# Minibinder contacts on a Myxococcales four helix bundle protein

The starting design is an 81-residue minibinder that lays its first helix against a four helix bundle protein from a Myxococcales bacterium.

Target sequence: MSLRIQTTALEVISLLRPLMPRLRRFDSSLANQIARSASSVALNIGEGEHSSGGTRRQRYLSAAGSANETCSALKVALAWGYLQRQDCEVLFQRLDHILAVLWKLTRTA

Starting binder: MTEEERNEDMAADELHHLLLEARDEVKASGKKLSEEEAREIGKKAYRKDAKEAKEDNGLPDDYEFEDVSEETAIEIFLELV

Predicted starting complex, target first:
């Protein structure tokens, strides 16, 4: 059994998948950035579970960085008009949840 | 997700994280655990986490969390070790 935010990170990818053809037509560089950063969230969470101590913490911090990057890139897509707010509402909610959990798991020194 | 669902998901991941820390300690010790010893570690982690969560949220001692049970915590830990 894995962390529930691992499933949430995979759900983010599933929610992005139908948006990707439209994004690629407008801005393939931004679309690729979103795909890479969203995948990196799930991959770093999974790698953290198979790591220990400080290595695990570093993987979770990397996942948080990738989740923040995904959020920022989606905001850029909204600002250019490539996506509409309704395309992103659930995505932001899921990414914010992932970030909140990762903050709790990494806040101890 | 509702606020309650998010809180329950977060609490579950906090518990899972405590179980990962317990696994780290077992690995560092070099001990080979019996199944009974491993189940006891998962049980203790659940009870500590549940007690702290109830105190933090002002819940009564007999409050039952819906998403995660003591047996679930034990099963997670058995999978980790």
């Amino acid at each position: 059994m894995s962390l529930r935010i691992q499933t949430t990170a995979l759900e983010v990818i599933s929610l992005l998948r139908p948006l990707m053809p439209r994004l690629r037509r407008f801005d393939s560089s931004l679309a690729n950035q979103i795909a890479r950063s969203a995948s990196s969230v799930a991959l770093n969470i999974g790698e953290g579970e198979h790591s220990s101590g400080g290595t695990r913490r570093q993987r979770y911090l990397s996942a948080a960085g990738s989740a923040n990057e995904t959020c920022s890139a989606l905001k850029v897509a909204l600002a250019w008009g490539y996506l509409q707010r309704q395309d992103c509402e659930v995505l932001f909610q899921r990414l914010d949840h992932i970030l909140a959990v990762l903050w709790k798991l990494t806040r101890t020194a | 997700m509702t606020e309650e669902e998010r809180n329950e998901d977060m609490a579950a991941d906090e518990l899972h994280h405590l179980l990962l820390e317990a696994r780290d300690e077992v690995k560092a010790s070099g001990k080979k655990l019996s199944e009974e010893e491993a189940r006891e570690i998962g049980k203790k982690a659940y009870r500590k986490d549940a007690k702290e969560a109830k105190e933090d949220n002002g819940l009564p001692d007999d409050y039952e969390f819906e998403d995660v049970s003591e047996e679930t915590a034990i099963e997670i830990f058995l999978e980790l070790v």

Binder Asp13 hydrogen bonds to the backbone of target Arg4 and Ile5, while binder Asp9 and Asp67 form salt bridges with target Arg4. Binder Met10 rests on target Ala100, Val101 and Lys104, and farther along the helix, binder Leu20 and Asp24 meet target Arg56.

All structures and outcomes here are computed predictions, with no experimental confirmation. Each trial modifies the reference, meaning the best design so far, and substitutions always refer to binder residues.

## The target's N-terminus and the binder's supporting helices

Trial 1 combines Glu8Asp, His16Tyr and Tyr46Ala. Binder Glu8 grazes target Arg4, His16 lies against target Ser2 and Leu3, and binder Tyr46 has no lasting target contact. Were the binder to take on these substitutions, the predicted result would be a large loss of binding. The variant cannot be placed reliably, and no one substitution can be blamed.

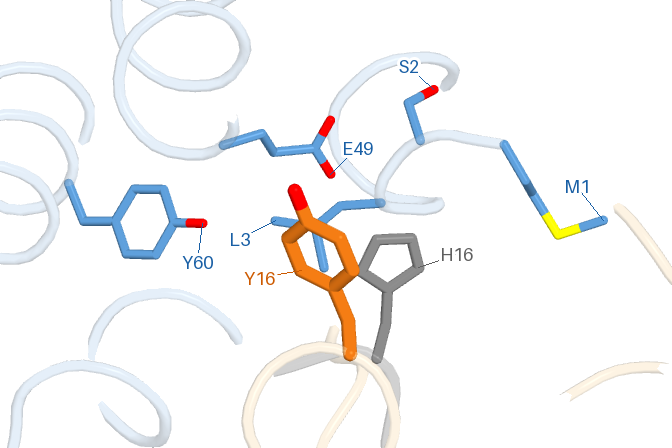
His16Tyr is overlaid on the reference pose, with the old side chain gray, the new one orange, and target Met1, Ser2, Leu3, Glu49 and Tyr60 blue. The close-ups each come from a single predicted structure, whose polar contacts are dashed; some don't hold up in repeat predictions, and the text doesn't count them.

Trial 2 makes Thr72Asn in the third helix, at a position without steady target contact. Note on Thr72Asn: predicted binding goes up, and the variant becomes the reference. Asn72 also stays off the target, so the effect is probably indirect. Binder Glu21 gains a salt bridge to target Arg56, and binder Asp56 gains one to target Lys104, although binder Arg23 loses its hydrogen bonds to the target backbone.

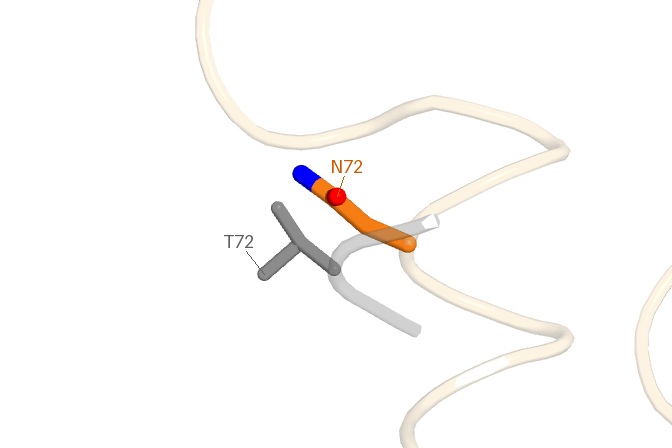
Thr72Asn is shown with no target residue near enough to draw.

Trial 3 pairs Asp13Asn with Asp24Ala. Asp13 bonds to the backbone of target Arg4 and Ile5, while binder Asp24 touches target Ser52 and pairs with target Arg56. Introduced into the binder, the pair gives a predicted affinity that is severely compromised. No dependable pose emerges. Both substitutions remove a negative charge, plausibly weakening the attraction to backbone NH groups and to arginine.

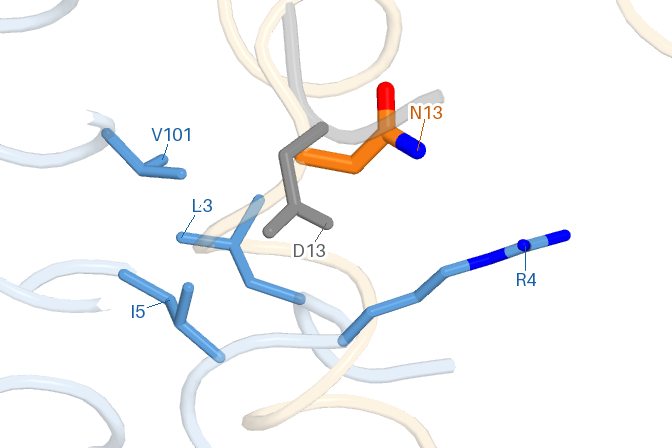
Asp13Asn is overlaid on the reference pose beside target Leu3, Arg4, Ile5 and Val101.

Trial 4 tests His16Tyr alone, where the histidine now touches target Met1 and Leu3. The His16Tyr variant is predicted to engage the target far less strongly than the reference does. Its placement is uncertain, so contacts cannot explain why tyrosine is costly in this background.

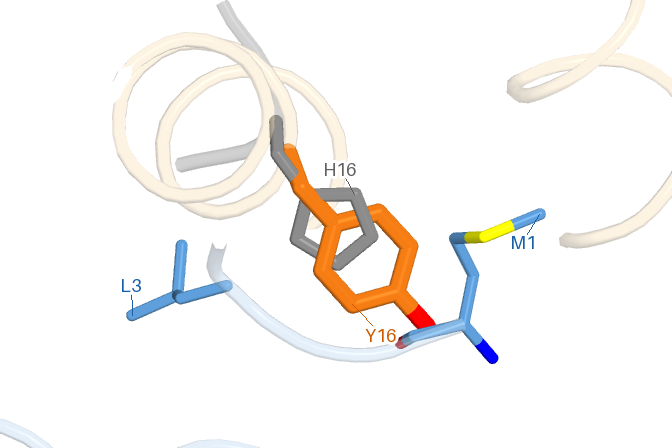
His16Tyr is overlaid on the reference pose beside target Met1 and Leu3.

## Around target Arg4, Arg56 and Lys104

Trial 5 makes Asp9Arg and Asp56Asn, whose aspartates form salt bridges with target Arg4 and Lys104, respectively. Consider this pair, which tends to worsen modelled binding sharply. No reliable complex results. An arginine facing target Arg4 would probably repel it, and asparagine cannot supply the charge that pairs with the lysine.

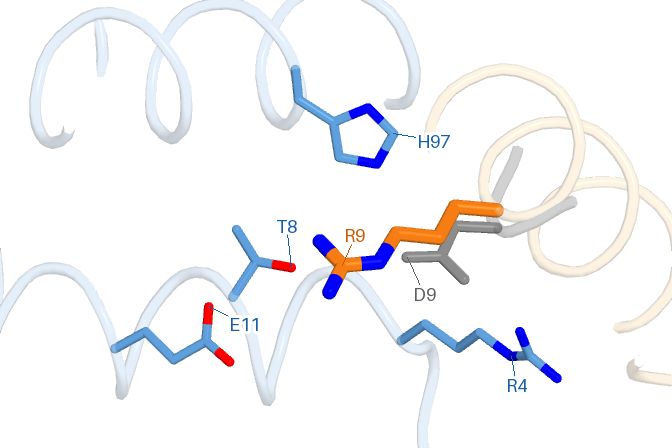
Asp9Arg is overlaid on the reference pose near target Arg4, Thr8, Glu11 and His97.

Trial 6 joins Glu14Met with His16Tyr. Glu14 lies against target Lys104, and His16 against target Met1 and Leu3. Were the binder to adopt both, the result would be an improvement in predicted binding, and both enter the reference. Met14 keeps the lysine contact, while Tyr16 covers target Met1, Ser2 and Leu3 and hydrogen bonds to the backbone of target Met1. Only Glu14Met separates this variant from that of trial 4, so it appears to make the tyrosine workable, though the contacts do not show how.

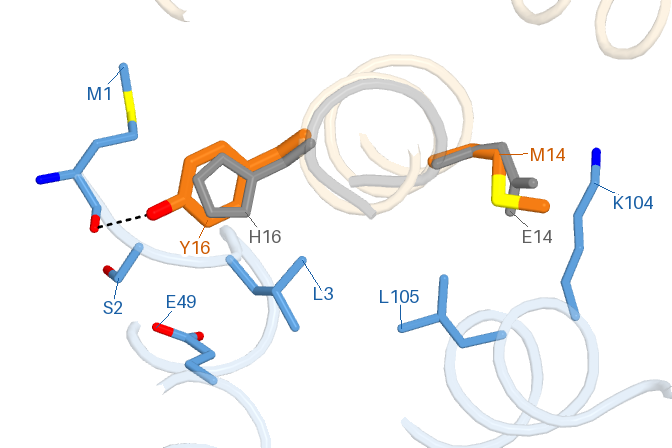
His16Tyr and Glu14Met appear with target Met1, Ser2, Leu3, Glu49, Lys104 and Leu105.

Trial 7 combines Arg6Gln, Met10Tyr and Asp13Ile. Binder Arg6 brushes target Gln93 and His97, Met10 covers the patch around target Val101, and Asp13 holds the target's N-terminal backbone. Note on this set: computed binding goes down steeply, leaving no trustworthy pose. Isoleucine cannot make the aspartate's side-chain hydrogen bonds, a likely cause that is not isolated here.

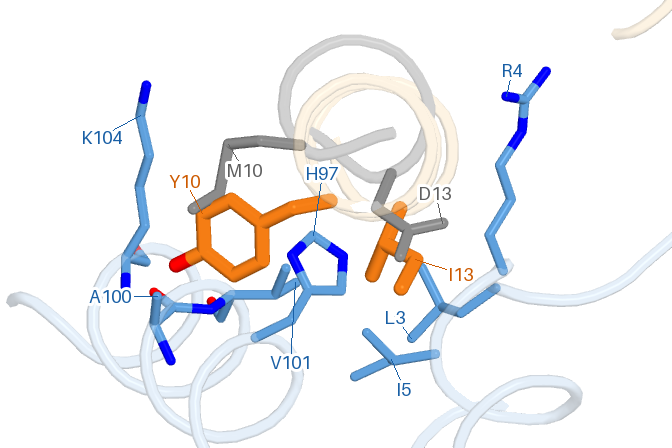
Asp13Ile and Met10Tyr are overlaid on the reference pose near target Arg4, Ile5, Val101 and Lys104.

Trial 8 pairs Met10Phe with Leu20Asn. Met10 sits on target Ala100, Val101 and Lys104, and binder Leu20 on target Arg56. Introduced together, they give an expected affinity that is greatly reduced. Phe10 settles on target Lys104 and Leu105, and binder Asn20 makes no steady contact. Lost nonpolar packing at position 20 may be responsible, as may the shifted contacts at position 10.

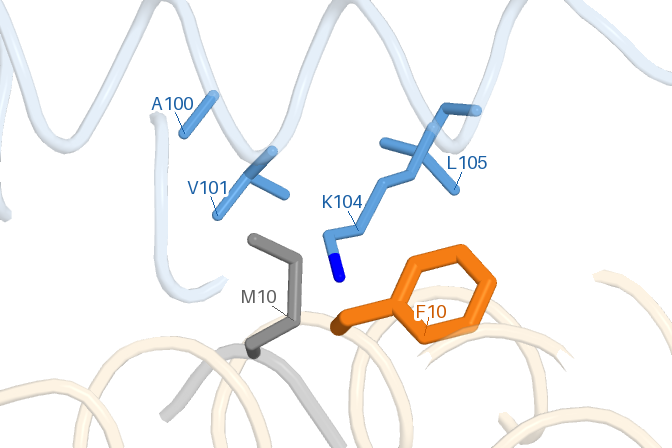
Met10Phe appears with target Ala100, Val101, Lys104 and Leu105.

Trial 9 makes Glu8Asp and Val26Ala in the first helix. Glu8 only skims target Arg4, and Val26 has no regular target partner. This variant is predicted to engage the target much less strongly than the reference does. It has no credible placement, and the old contacts offer little explanation. A less stable helix or looser internal packing is possible.

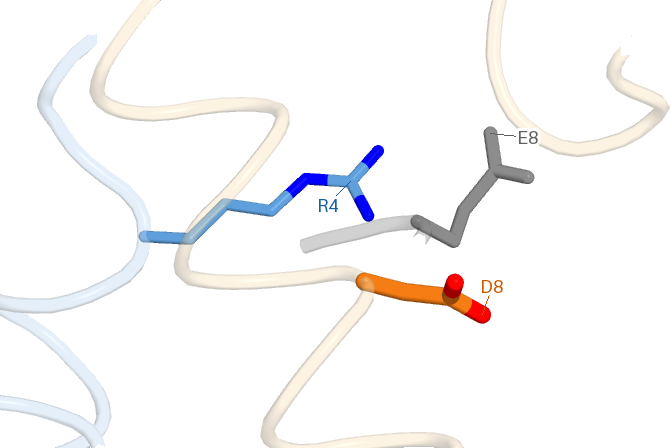
Glu8Asp is overlaid on the reference pose beside target Arg4.

Trial 10 combines Asp9Pro, Tyr16Leu and Leu20Ile. The outgoing residues respectively pair with target Arg4, cover the target's N-terminus and lean on target Arg56. Consider this combination, which tends to weaken predicted binding greatly. No pose is well supported. Proline removes a charge and probably distorts the helix, while leucine lacks tyrosine's hydrogen-bonding group, but their shares are unknown.

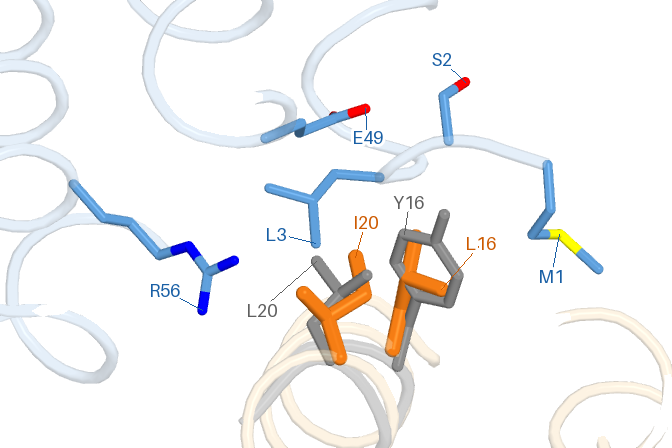
Tyr16Leu and Leu20Ile are overlaid on the reference pose near target Met1, Ser2, Leu3, Glu49 and Arg56.

## The target's C-terminal helix and the binder's first and second helices

Trial 11 makes Met10Phe, Met14Tyr and Lys51Ala. Both methionines touch target Lys104, Met10 also covers target Ala100 and Val101, and binder Lys51 has no steady target contact. Were the binder to take on all three, the result would be better predicted binding, and all are carried forward. The rings keep the methionines' partners, binder Glu52 gains packing and a salt bridge with target Lys104, and binder Arg6 settles on target His97. Aromatic faces along the lysine's hydrocarbon stem, with an acid at its tip, may explain the gain, though no single substitution can claim it.

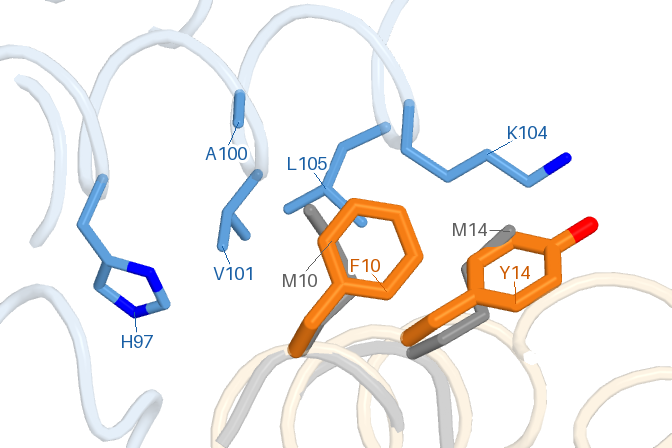
Met10Phe and Met14Tyr appear with target His97, Ala100, Val101, Lys104 and Leu105.

Trial 12 combines Gly42Ala and Asn57Asp in the second helix with the terminal Val81Ile, all at positions without lasting target contact. Note on this trio: predicted binding goes down. The new residues also stay off the target, yet binder Arg6 loses its packing on target His97, and binder Asp56 its packing on target Lys104. This suggests an indirect shift in the fit.

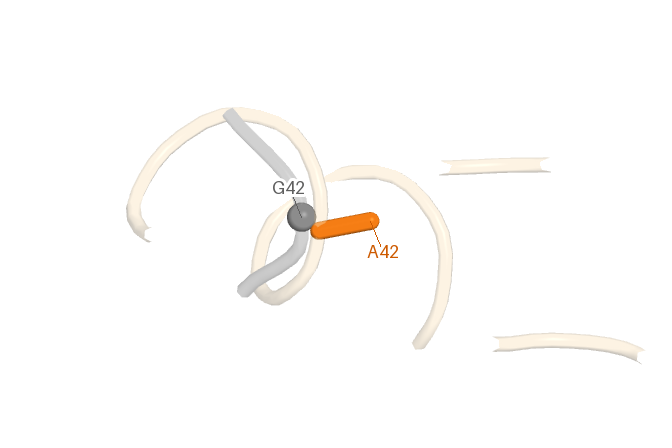
Gly42Ala is shown with no target residue within drawing range.

Trial 13 makes only Glu52Ile, replacing a glutamate that lies against target Lys104 and pairs with its charge. Introduced into the binder, Glu52Ile gives a computed affinity that is compromised. Ile52 hardly reaches the lysine, binder Asp56 stops packing against it, and binder Phe10 leaves target Ala100. The missing salt bridge is the likeliest cause.

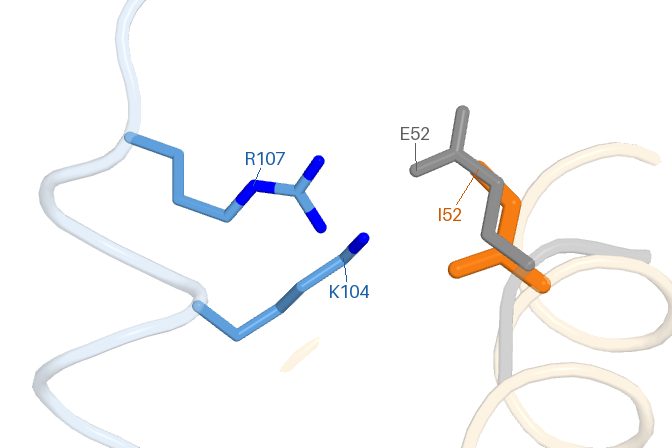
Glu52Ile appears with target Lys104 and Arg107.

Trial 14 combines Phe10Ala, Arg23Lys and Tyr63Glu. Binder Phe10 covers the patch around target Val101, Arg23 sits near the similarly charged target Arg56, and loop residue Tyr63 has no steady target partner. The variant is modelled to engage the target far less strongly than the reference does. Ala10 merely grazes target His97 and Val101, binder Lys23 makes no lasting contact, and binder Glu52 lets go of target Lys104. Alanine is probably too small for the patch, although the other substitutions may contribute.

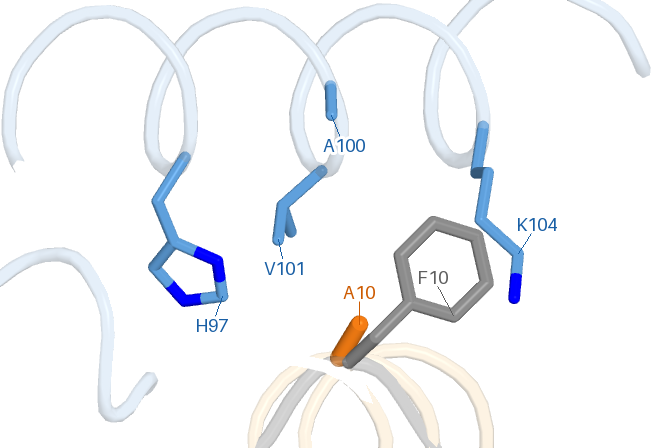
Phe10Ala appears with target His97, Ala100, Val101 and Lys104.

Trial 15 pairs Tyr14Met with Asn57Asp. Tyr14 rests on target Lys104, while Asn57 has no regular target contact. Consider this pair, which tends to worsen expected binding greatly. Met14 touches target Lys104 and Leu105, and binder Asp57 forms a salt bridge with that lysine as binder Glu52 loses it. Methionine was acceptable here in trial 6, so the cost may come from losing the ring in this setting, from the lysine changing partners, or from both.

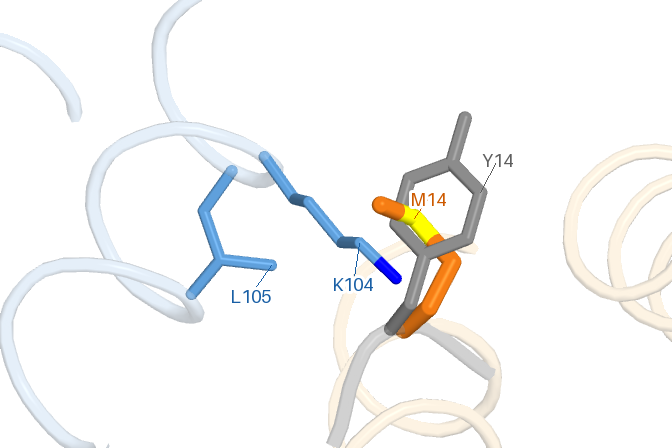
Tyr14Met appears with target Lys104 and Leu105.

## The residues surrounding target Arg4

Trial 16 makes Ala12Asp, Asp13Gln and Asp67Trp. All three original residues meet target Arg4: Ala12 by packing, Asp13 by packing and bonding to its backbone, and Asp67 through a salt bridge. Were the binder to accept these substitutions, the predicted result would be a large loss of binding. No convincing pose remains. Glutamine may fit the backbone site poorly and tryptophan cannot form the salt bridge, and the added aspartate apparently does not compensate.

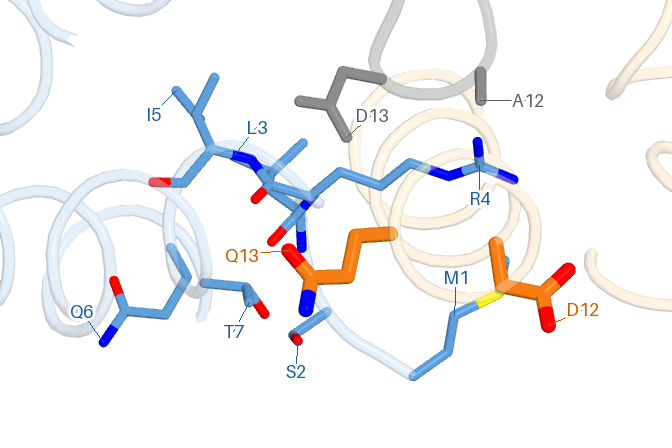
Asp13Gln and Ala12Asp are overlaid on the reference pose beside target Met1 through Thr7.

## What the target wants from a binder

The best design comes from trial 11 and differs from the start by Met10Phe, Glu14Tyr, His16Tyr, Lys51Ala and Thr72Asn. Its predicted binding is far better than the starting design's, and its interface is modelled with confidence.

Final binder: MTEEERNEDFAADYLYHLLLEARDEVKASGKKLSEEEAREIGKKAYRKDAAEAKEDNGLPDDYEFEDVSEENAIEIFLELV

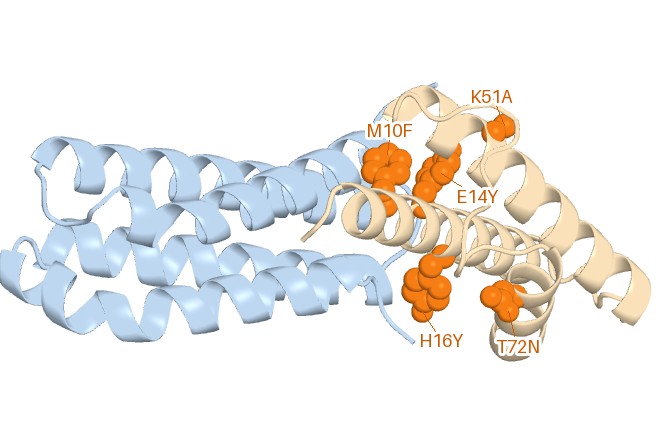
The whole final complex shows the target in pale blue, the binder in pale orange, and side chains that differ from the start as orange spheres.

The predictions favor acidic binder residues facing the target's basic ones: Asp9 and Asp67 at target Arg4, Glu21 and Asp24 at target Arg56, and Glu52 and Asp56 at target Lys104. Of these, only Glu52 is tested alone. They also favor binder Asp13 against the backbone of target Arg4 and Ile5. Every variant that replaces it loses a reliable pose, though each carries other substitutions too.

For packing, the predictions favor a large nonpolar side chain at binder position 10, tyrosine at 14 alongside Phe10, and leucine at 20. Tyrosine at 16 suits the target's N-terminus, but only in tested designs that no longer carry binder Glu14.

They argue against neutralizing or reversing the acids named above, shrinking position 10 and putting proline in the first helix. Positions outside the interface also need care, since substitutions there move predicted binding in both directions.